# Fitting an antibody to a bacterial isochorismatase

This site on a bacterial isochorismatase asks for two kinds of chemistry at once. Its helices display oily leucine, isoleucine and methionine side chains, with acidic and basic groups close beside them. An antibody has to cover the oily surface while finding partners for any polar groups it takes away from water.

The target, which may be one domain of the protein: MERTRLTPDRIRADVAEVLGVAPGDVADDVPVIDQGMDSIRLMTLVERWRAEGADIDLMDLAEQPTVARWLTLLAR

The starting antibody Fv: VH: QVQLVQSGAEVKKPGSSVKVSCEASGVTLIAADFSWVRQAPGQGLEWMGGIIPVFGRTNYAQKFQGRVTITADGLTSTVYMELSRLRSEDTAVYFCARQESVDDVGSYYLDIWGQGTMVTVSA VL: DIQMTQSPSSLSASVGDRVTITCRASQSVRNFLNWYQQKPGKAPSLLIFSASSLYSGVPSRFSGSGSGTDFTLTISSLQPEDFATYYCQQGSFNISTFGQGTKVEIK

Computed backbone of the complex, before any changes:
């Protein structure tokens, strides 16, 4: 199975993209909903990261709703 | 295809509460966001609040804060709006609507609407 | 909460007329402004989102413009099915507000 590169920088860039901000404007320790996340943008990330090999679903991300927690989840 | 089907008309007395249901089909409830909007007879649209079920988060218009509660039940794919301490001016049609996100910013629009539920508040 | 004020409250027009409806926000909403059409006894229908983007299936005679606080909905050539009430709505993250509506009637 080919490994996918979901680095911390890539994860932040993907989050920034769906939120419409620069990667440096993503706050790792602030709940993503307070940064403009919603269900559709979250599903977009889930689908993208699954396509790149991540073993996660929508609730994995929603139950730990900060980028800091997501970096831990996606590190495998 | 997403469809929103609301509960039937209600007649309520002042001081009571009403709970309107909105059953969603064609979508997993936690993958969709919703708003409640009301319209008094002959009047305009008034946004009451919204829910993001996946995060368990609600937001309410200032006017309704403390009287409105929006909830979601994933088992029945149903969103609810409860309005307490009813007054005659709460007589209105109550709509649920699906929120859809805009790609490039944190904004949304309401693209799928329920048929509306008439709530009449009278002595 | 942000207040949205539409102008005019009502207007009378003939088929073929150019109709312009304005919406003013009490503070900047950037381009987070949507337009809806509502016919009597029906739920609203989305026309325009993000100030100027035409929703799928909406006729091209509808257009939107503006940003910040001042927005305009234009119907370039009014058709019989366009006699309805029109609402603007700011749709930012967690709080939304509708304008009071503009009723477009047959002259």

Residues are numbered sequentially along each chain, not by a standard antibody scheme. All structures here, and all judgments of whether an edit raises, lowers or preserves binding, are computed rather than measured.

At the start, CDR-H2 lays heavy-chain Ile52, Val54 and Phe55 across a target patch that includes Ile33, Leu42 and Leu58. In CDR-H1, heavy-chain Asp33 hydrogen-bonds to target Ser39, while CDR-H3 meets target Asp38, Ile40 and Arg41. Each candidate is made from, and compared with, the best design so far, called the incumbent.

1. Should heavy-chain D104G, V105D and Y108R be adopted, the target is predicted to be held more tightly. All three lie in CDR-H3. Asp104 only grazes target Gly20, whereas Gly104 forms a backbone-to-backbone hydrogen bond with target Val18, perhaps helped by glycine's flexibility. Arg108 replaces a disengaged tyrosine, making a salt bridge with target Asp38 and a hydrogen bond to the target Gly36 backbone, though it nears the like-charged target Arg41. A backbone bond to that arginine shifts from heavy-chain position 105 to Gly106, and heavy-chain Asp103 gains a hold on target Thr44. No single edit can take the credit, and all three carry forward.

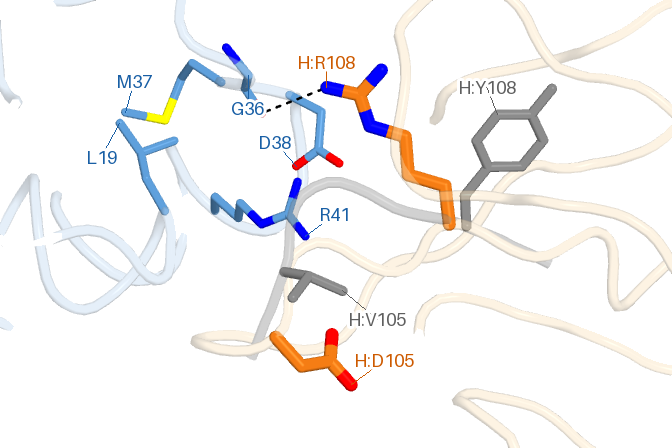
Heavy-chain Y108R and V105D near target Gly36, Asp38 and Arg41, with old side chains gray, new ones orange and target residues blue. These views use one predicted model apiece and draw its polar contacts as dashes; the text counts only contacts that most of the models share.

2. Heavy-chain F55Y, E100P and G106K are flagged for a large drop in predicted affinity. In the incumbent, Phe55 nestles among target Val32, Met37, Leu42, Ala62 and Pro65, Glu100 rests on target Ile40, and the Gly106 backbone bonds to target Arg41. The candidate yields no reliable bound structure. A hydroxyl in oily surroundings or a distorted CDR-H3 could be responsible. The incumbent stays.

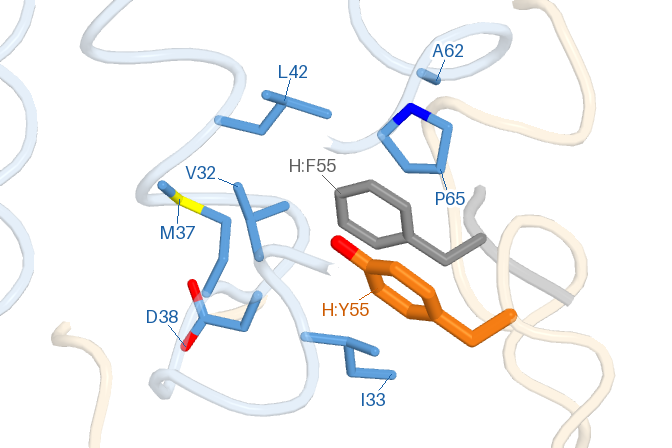
Heavy-chain F55Y among target Val32, Met37, Leu42, Ala62 and Pro65.

3. Heavy-chain S107N is predicted to be roughly neutral for binding, relative to the incumbent. Serine and asparagine both merely brush target Arg41 from this CDR-H3 position. Neighbouring heavy-chain Gly106 loses its backbone bond to that arginine at no evident cost. The edit is not kept.

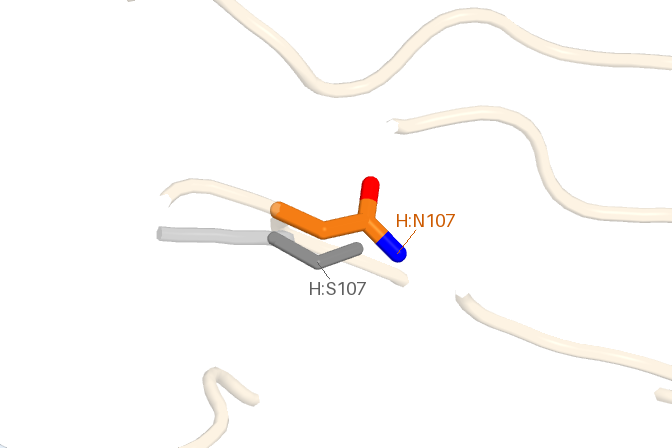
Heavy-chain S107N, with no target residue near enough to draw.

4. What heavy-chain D103V produces is tighter modelled binding. The CDR-H3 aspartate touches and hydrogen-bonds to target Thr44. Valine gives up that bond but lies against target Val18, Arg41 and Thr44, suggesting that a compact nonpolar group suits this spot better than a carboxylate, which is costly to strip of water. Heavy-chain Ile30 also regains contact with target Leu58, and heavy-chain Ser101 gains a hydrogen bond to target Arg41. This becomes the incumbent.

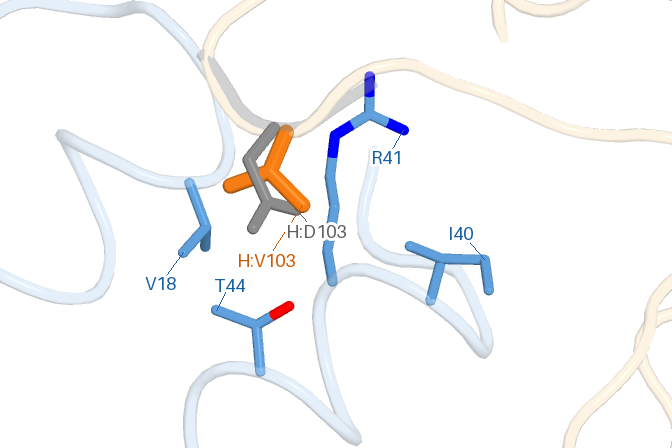
Heavy-chain D103V beside target Val18, Ile40, Arg41 and Thr44.

5. The computed verdict on heavy-chain G106D is essentially unchanged binding. Both glycine and aspartate skim target Leu19 and Arg41, so the new acid in CDR-H3 forms no salt bridge despite the nearby positive charge. Glycine stays.

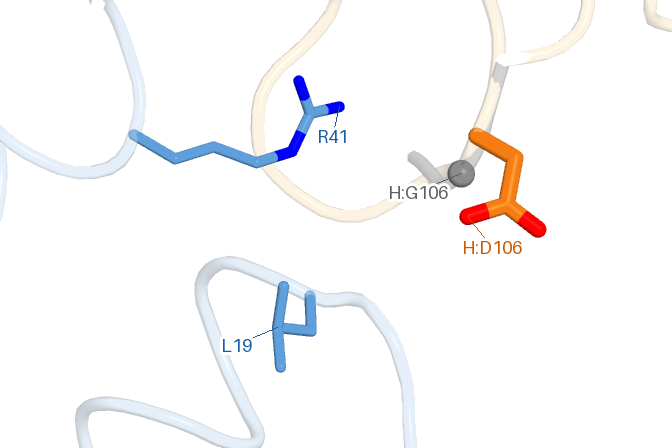
Heavy-chain G106D near target Leu19 and Arg41.

6. Computed for heavy-chain D33N and S101G with light-chain F93R: much weaker binding. Heavy-chain Asn33 preserves the hydrogen bonds to target Ser39, but Gly101 lacks serine's bonds to target Asp38 and Arg41. In CDR-L3, arginine loses phenylalanine's faint touch on target Gly36. Heavy-chain Phe55 also slips off target Pro65, although new backbone bonds to target Ser39 and Arg41 appear elsewhere. These mixed changes do not readily explain so large a fall, and the candidate is dropped.

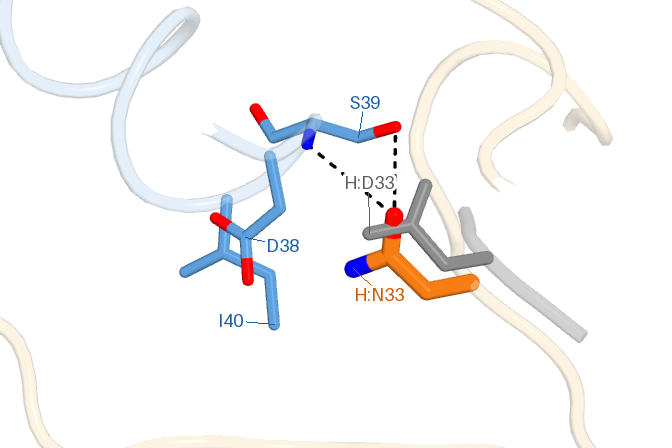
Heavy-chain D33N beside target Asp38, Ser39 and Ile40.

7. Should heavy-chain A31L, G104W and D105N be adopted, the target is expected to be held more weakly. In CDR-H1, Leu31 touches target Met43 just as alanine does. In CDR-H3, Trp104 spreads over target Glu17, Val18, Thr44 and Arg48 but forfeits the backbone bond to Val18. Asn105 lacks the backbone bond that the incumbent's Asp105 now makes to target Arg41. The extra packing may not repay the lost bonds. None of the edits is kept.

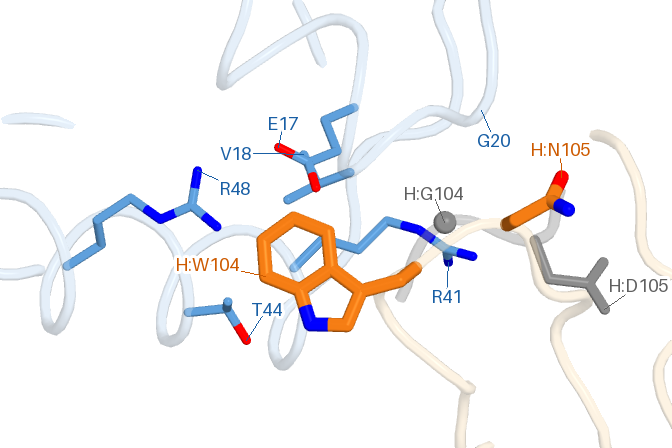
Heavy-chain G104W and D105N near target Glu17, Val18, Arg41, Thr44 and Arg48.

8. Heavy-chain G104W alone is flagged for lower predicted affinity. Tryptophan leans on target Glu17 and Thr44, and again the backbone bond to target Val18 disappears. A new backbone bond from heavy-chain Val103 to target Arg41 does not make up the difference. Glycine probably lets the loop approach in a way that a bulky ring prevents, and it remains in place.

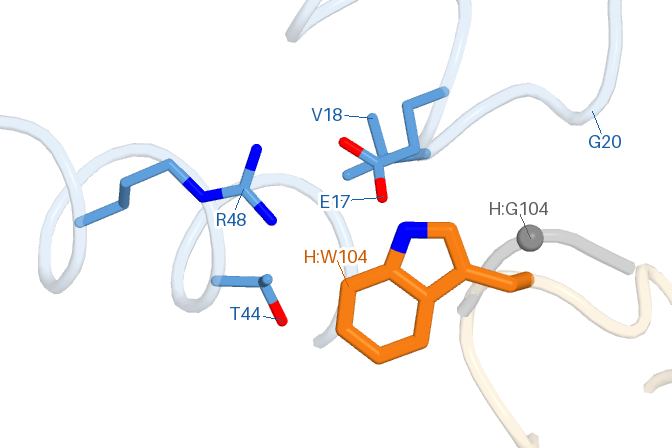
Heavy-chain G104W near target Glu17, Val18 and Thr44.

9. Heavy-chain A31K is predicted to benefit binding, relative to the incumbent. Alanine and lysine both rest against target Met43, so the contacts do not explain the gain. One possibility is longer-range attraction, since the target has more acidic than basic residues. Lys31 joins the incumbent.

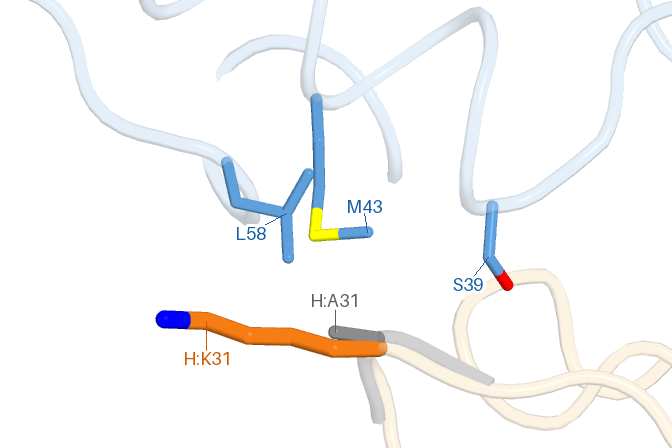
Heavy-chain A31K near target Ser39, Met43 and Leu58.

10. What heavy-chain I52R, V54R and R108S produce is far weaker predicted binding. In the incumbent, Ile52 sits against target Ile33 and Asp38, Val54 against target Ser39, Leu42 and Leu58, and Arg108 pairs with target Asp38. The candidate cannot be placed on the target with confidence. Two long, charged side chains plausibly fit poorly on the largely oily patch under CDR-H2, though their effect cannot be separated from the third edit. The incumbent stands.

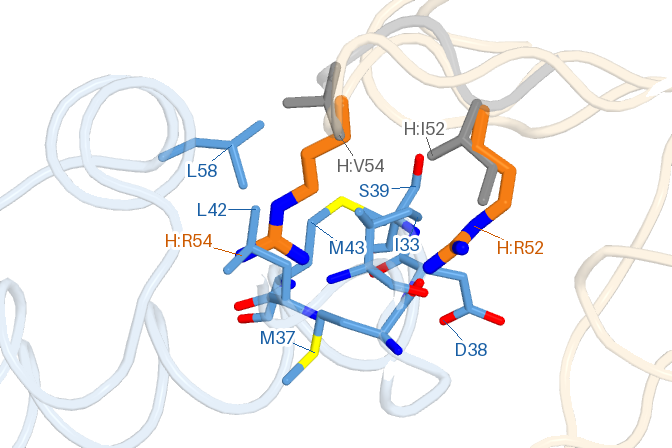
Heavy-chain V54R and I52R, laid onto the incumbent's pose, near target Ile33, Asp38, Leu42 and Leu58.

11. The verdict on heavy-chain I52V is little change in modelled binding. Valine is one carbon smaller but still reaches target Ile33 and Asp38, so either branched side chain seems to serve. Elsewhere, heavy-chain Asp105 loses its backbone bond to target Arg41. Isoleucine is retained.

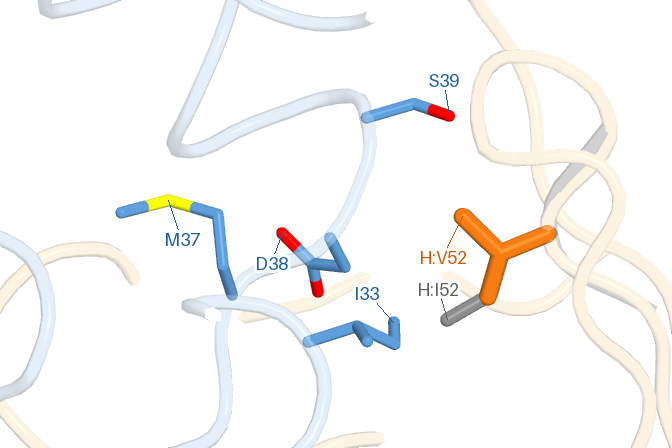
Heavy-chain I52V beside target Ile33, Met37, Asp38 and Ser39.

12. Computed for heavy-chain I30Y, I52V and F55W: weaker binding. Tyr30 only grazes target Leu58 and Met59, which isoleucine presses against, and Val52 keeps target Ile33 but loses Asp38. Trp55 retains much of phenylalanine's oily neighbourhood, trading packing on target Met37 and Asp38 for a hydrogen bond to the Met37 backbone. CDR-H3 also loses bonds to target Asp38 and Arg41. Since I52V alone is about neutral, suspicion falls on the larger aromatics or on the combination. The candidate is set aside.

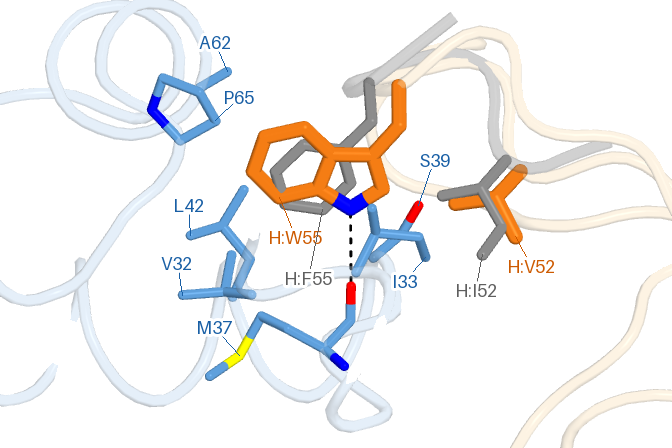
Heavy-chain F55W and I52V among target Val32, Ile33, Met37, Leu42 and Pro65.

13. Should heavy-chain S101G be adopted, the target is predicted to be held about equally tightly. Removing the serine side chain costs its hydrogen bonds to target Asp38 and Arg41, while heavy-chain Val103 picks up target Ile40. Those bonds may be worth little more than bonds to water, or the new packing may compensate. Either way, S101G alone is unlikely to explain candidate 6. Serine stays.

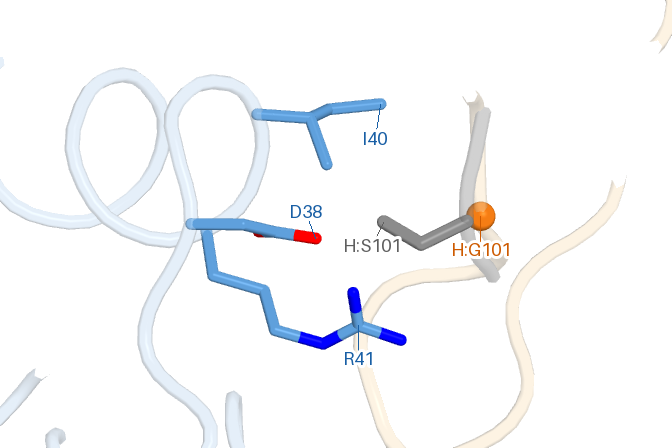
Heavy-chain S101G near target Asp38, Ile40 and Arg41.

14. Heavy-chain D33H and S101I with light-chain F93E are flagged for a steep fall in predicted affinity. The edits replace the hydrogen-bond partners of target Ser39, Asp38 and Arg41, along with the light-chain ring resting on target Gly36. No dependable pose emerges, so crowding in this polar region, or an added acid near an acidic surface, is only a guess at the cause. The incumbent holds.

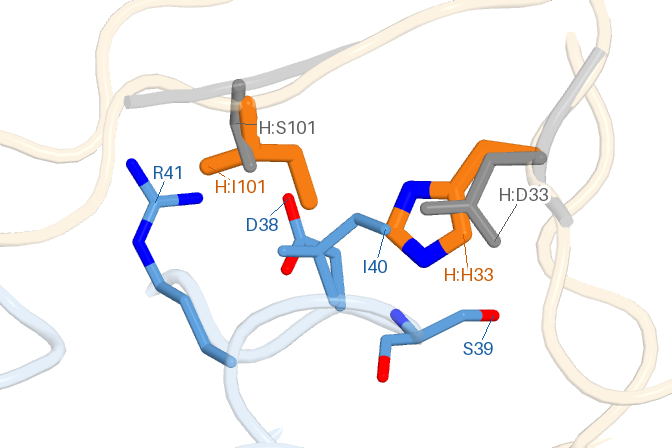
Heavy-chain D33H and S101I, laid onto the incumbent's pose, near target Asp38, Ser39, Ile40 and Arg41.

15. Heavy-chain G106D, now alongside Lys31, is expected to be about neutral for binding. As before, either residue makes only glancing contact with target Leu19 and Arg41. Heavy-chain Val103 takes over from Glu100 against target Ile40, and heavy-chain Asp33 loses its packing on target Ser39. The edit is again left out.

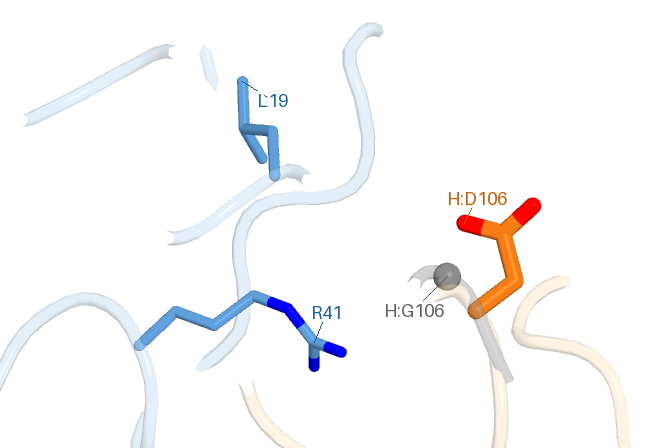
Heavy-chain G106D beside target Leu19 and Arg41.

16. What heavy-chain D33Q, F55E and S101V produce is much weaker computed binding. Glutamate puts a charge where the phenylalanine ring meets mostly nonpolar target residues, a plausible source of trouble. However, the other edits alter the partners of target Ser39, Asp38 and Arg41, and there is no trustworthy bound structure to help divide the blame. Nothing carries forward.

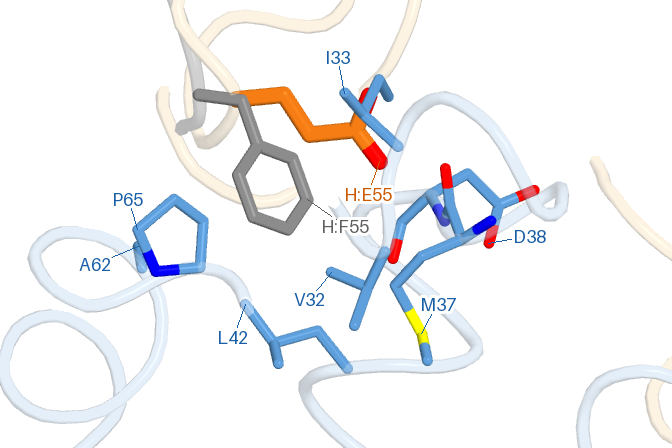
Heavy-chain F55E, laid onto the incumbent's pose, among target Val32, Ile33, Met37, Asp38 and Leu42.

17. The verdict on heavy-chain R108W is roughly unchanged predicted binding. Arginine's salt bridge to target Asp38 and its bond to the target Gly36 backbone vanish, and tryptophan makes no lasting contact. Repulsion from target Arg41 may offset what the arginine earns, a reminder that a visible salt bridge need not bring a net gain. Arg108 remains.

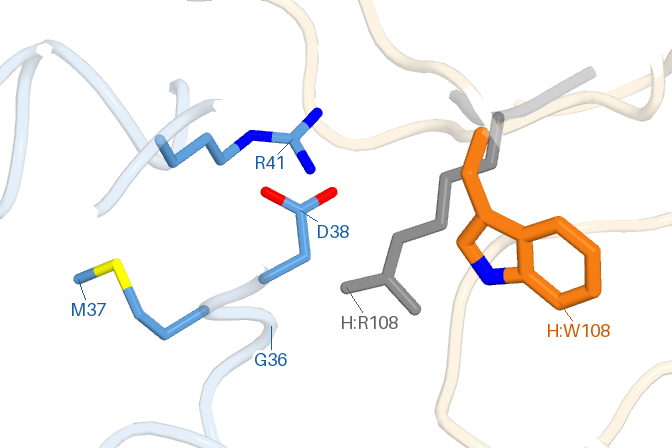
Heavy-chain R108W near target Gly36, Met37, Asp38 and Arg41.

The best design overall is candidate 9, which carries heavy-chain A31K, D103V, D104G, V105D and Y108R. Its interface is confidently modelled, and it is predicted to bind far better than the starting antibody.

Its sequence: VH: QVQLVQSGAEVKKPGSSVKVSCEASGVTLIKADFSWVRQAPGQGLEWMGGIIPVFGRTNYAQKFQGRVTITADGLTSTVYMELSRLRSEDTAVYFCARQESVVGDGSRYLDIWGQGTMVTVSA VL: DIQMTQSPSSLSASVGDRVTITCRASQSVRNFLNWYQQKPGKAPSLLIFSASSLYSGVPSRFSGSGSGTDFTLTISSLQPEDFATYYCQQGSFNISTFGQGTKVEIK

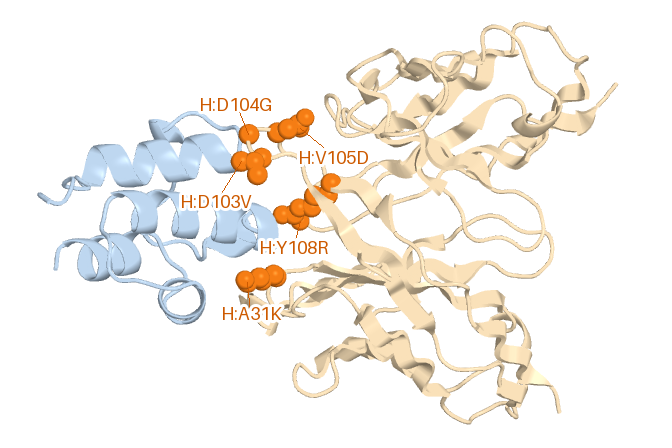
The final complex, with the target pale blue, the antibody pale orange and side chains that differ from the start shown as orange spheres.

Against this target, the predictions favor a nonpolar CDR-H2 face: heavy-chain Phe55 among target Val32, Met37, Leu42 and Pro65, flanked by heavy-chain Val54 and either isoleucine or valine at 52. Heavy-chain Ile30 extends that cover to target Leu58 and Met59, while heavy-chain Asp33 supplies hydrogen bonds to target Ser39. Every candidate altering heavy-chain 30, 33, 54 or 55 fares worse, though always with other edits present. Heavy-chain Arg57 pairs with target Asp34 but is untested, and light-chain Phe93 rests on target Gly36.

The clearest preferences come from single heavy-chain edits: valine over aspartate at 103, glycine over tryptophan at 104, and lysine over alanine at 31. Heavy-chain positions 101, 106, 107 and 108 tolerate the single replacements tried. The predictions argue against bulk at 104, where the backbone meets target Val18, and, more tentatively, against charges or larger rings on the oily patch.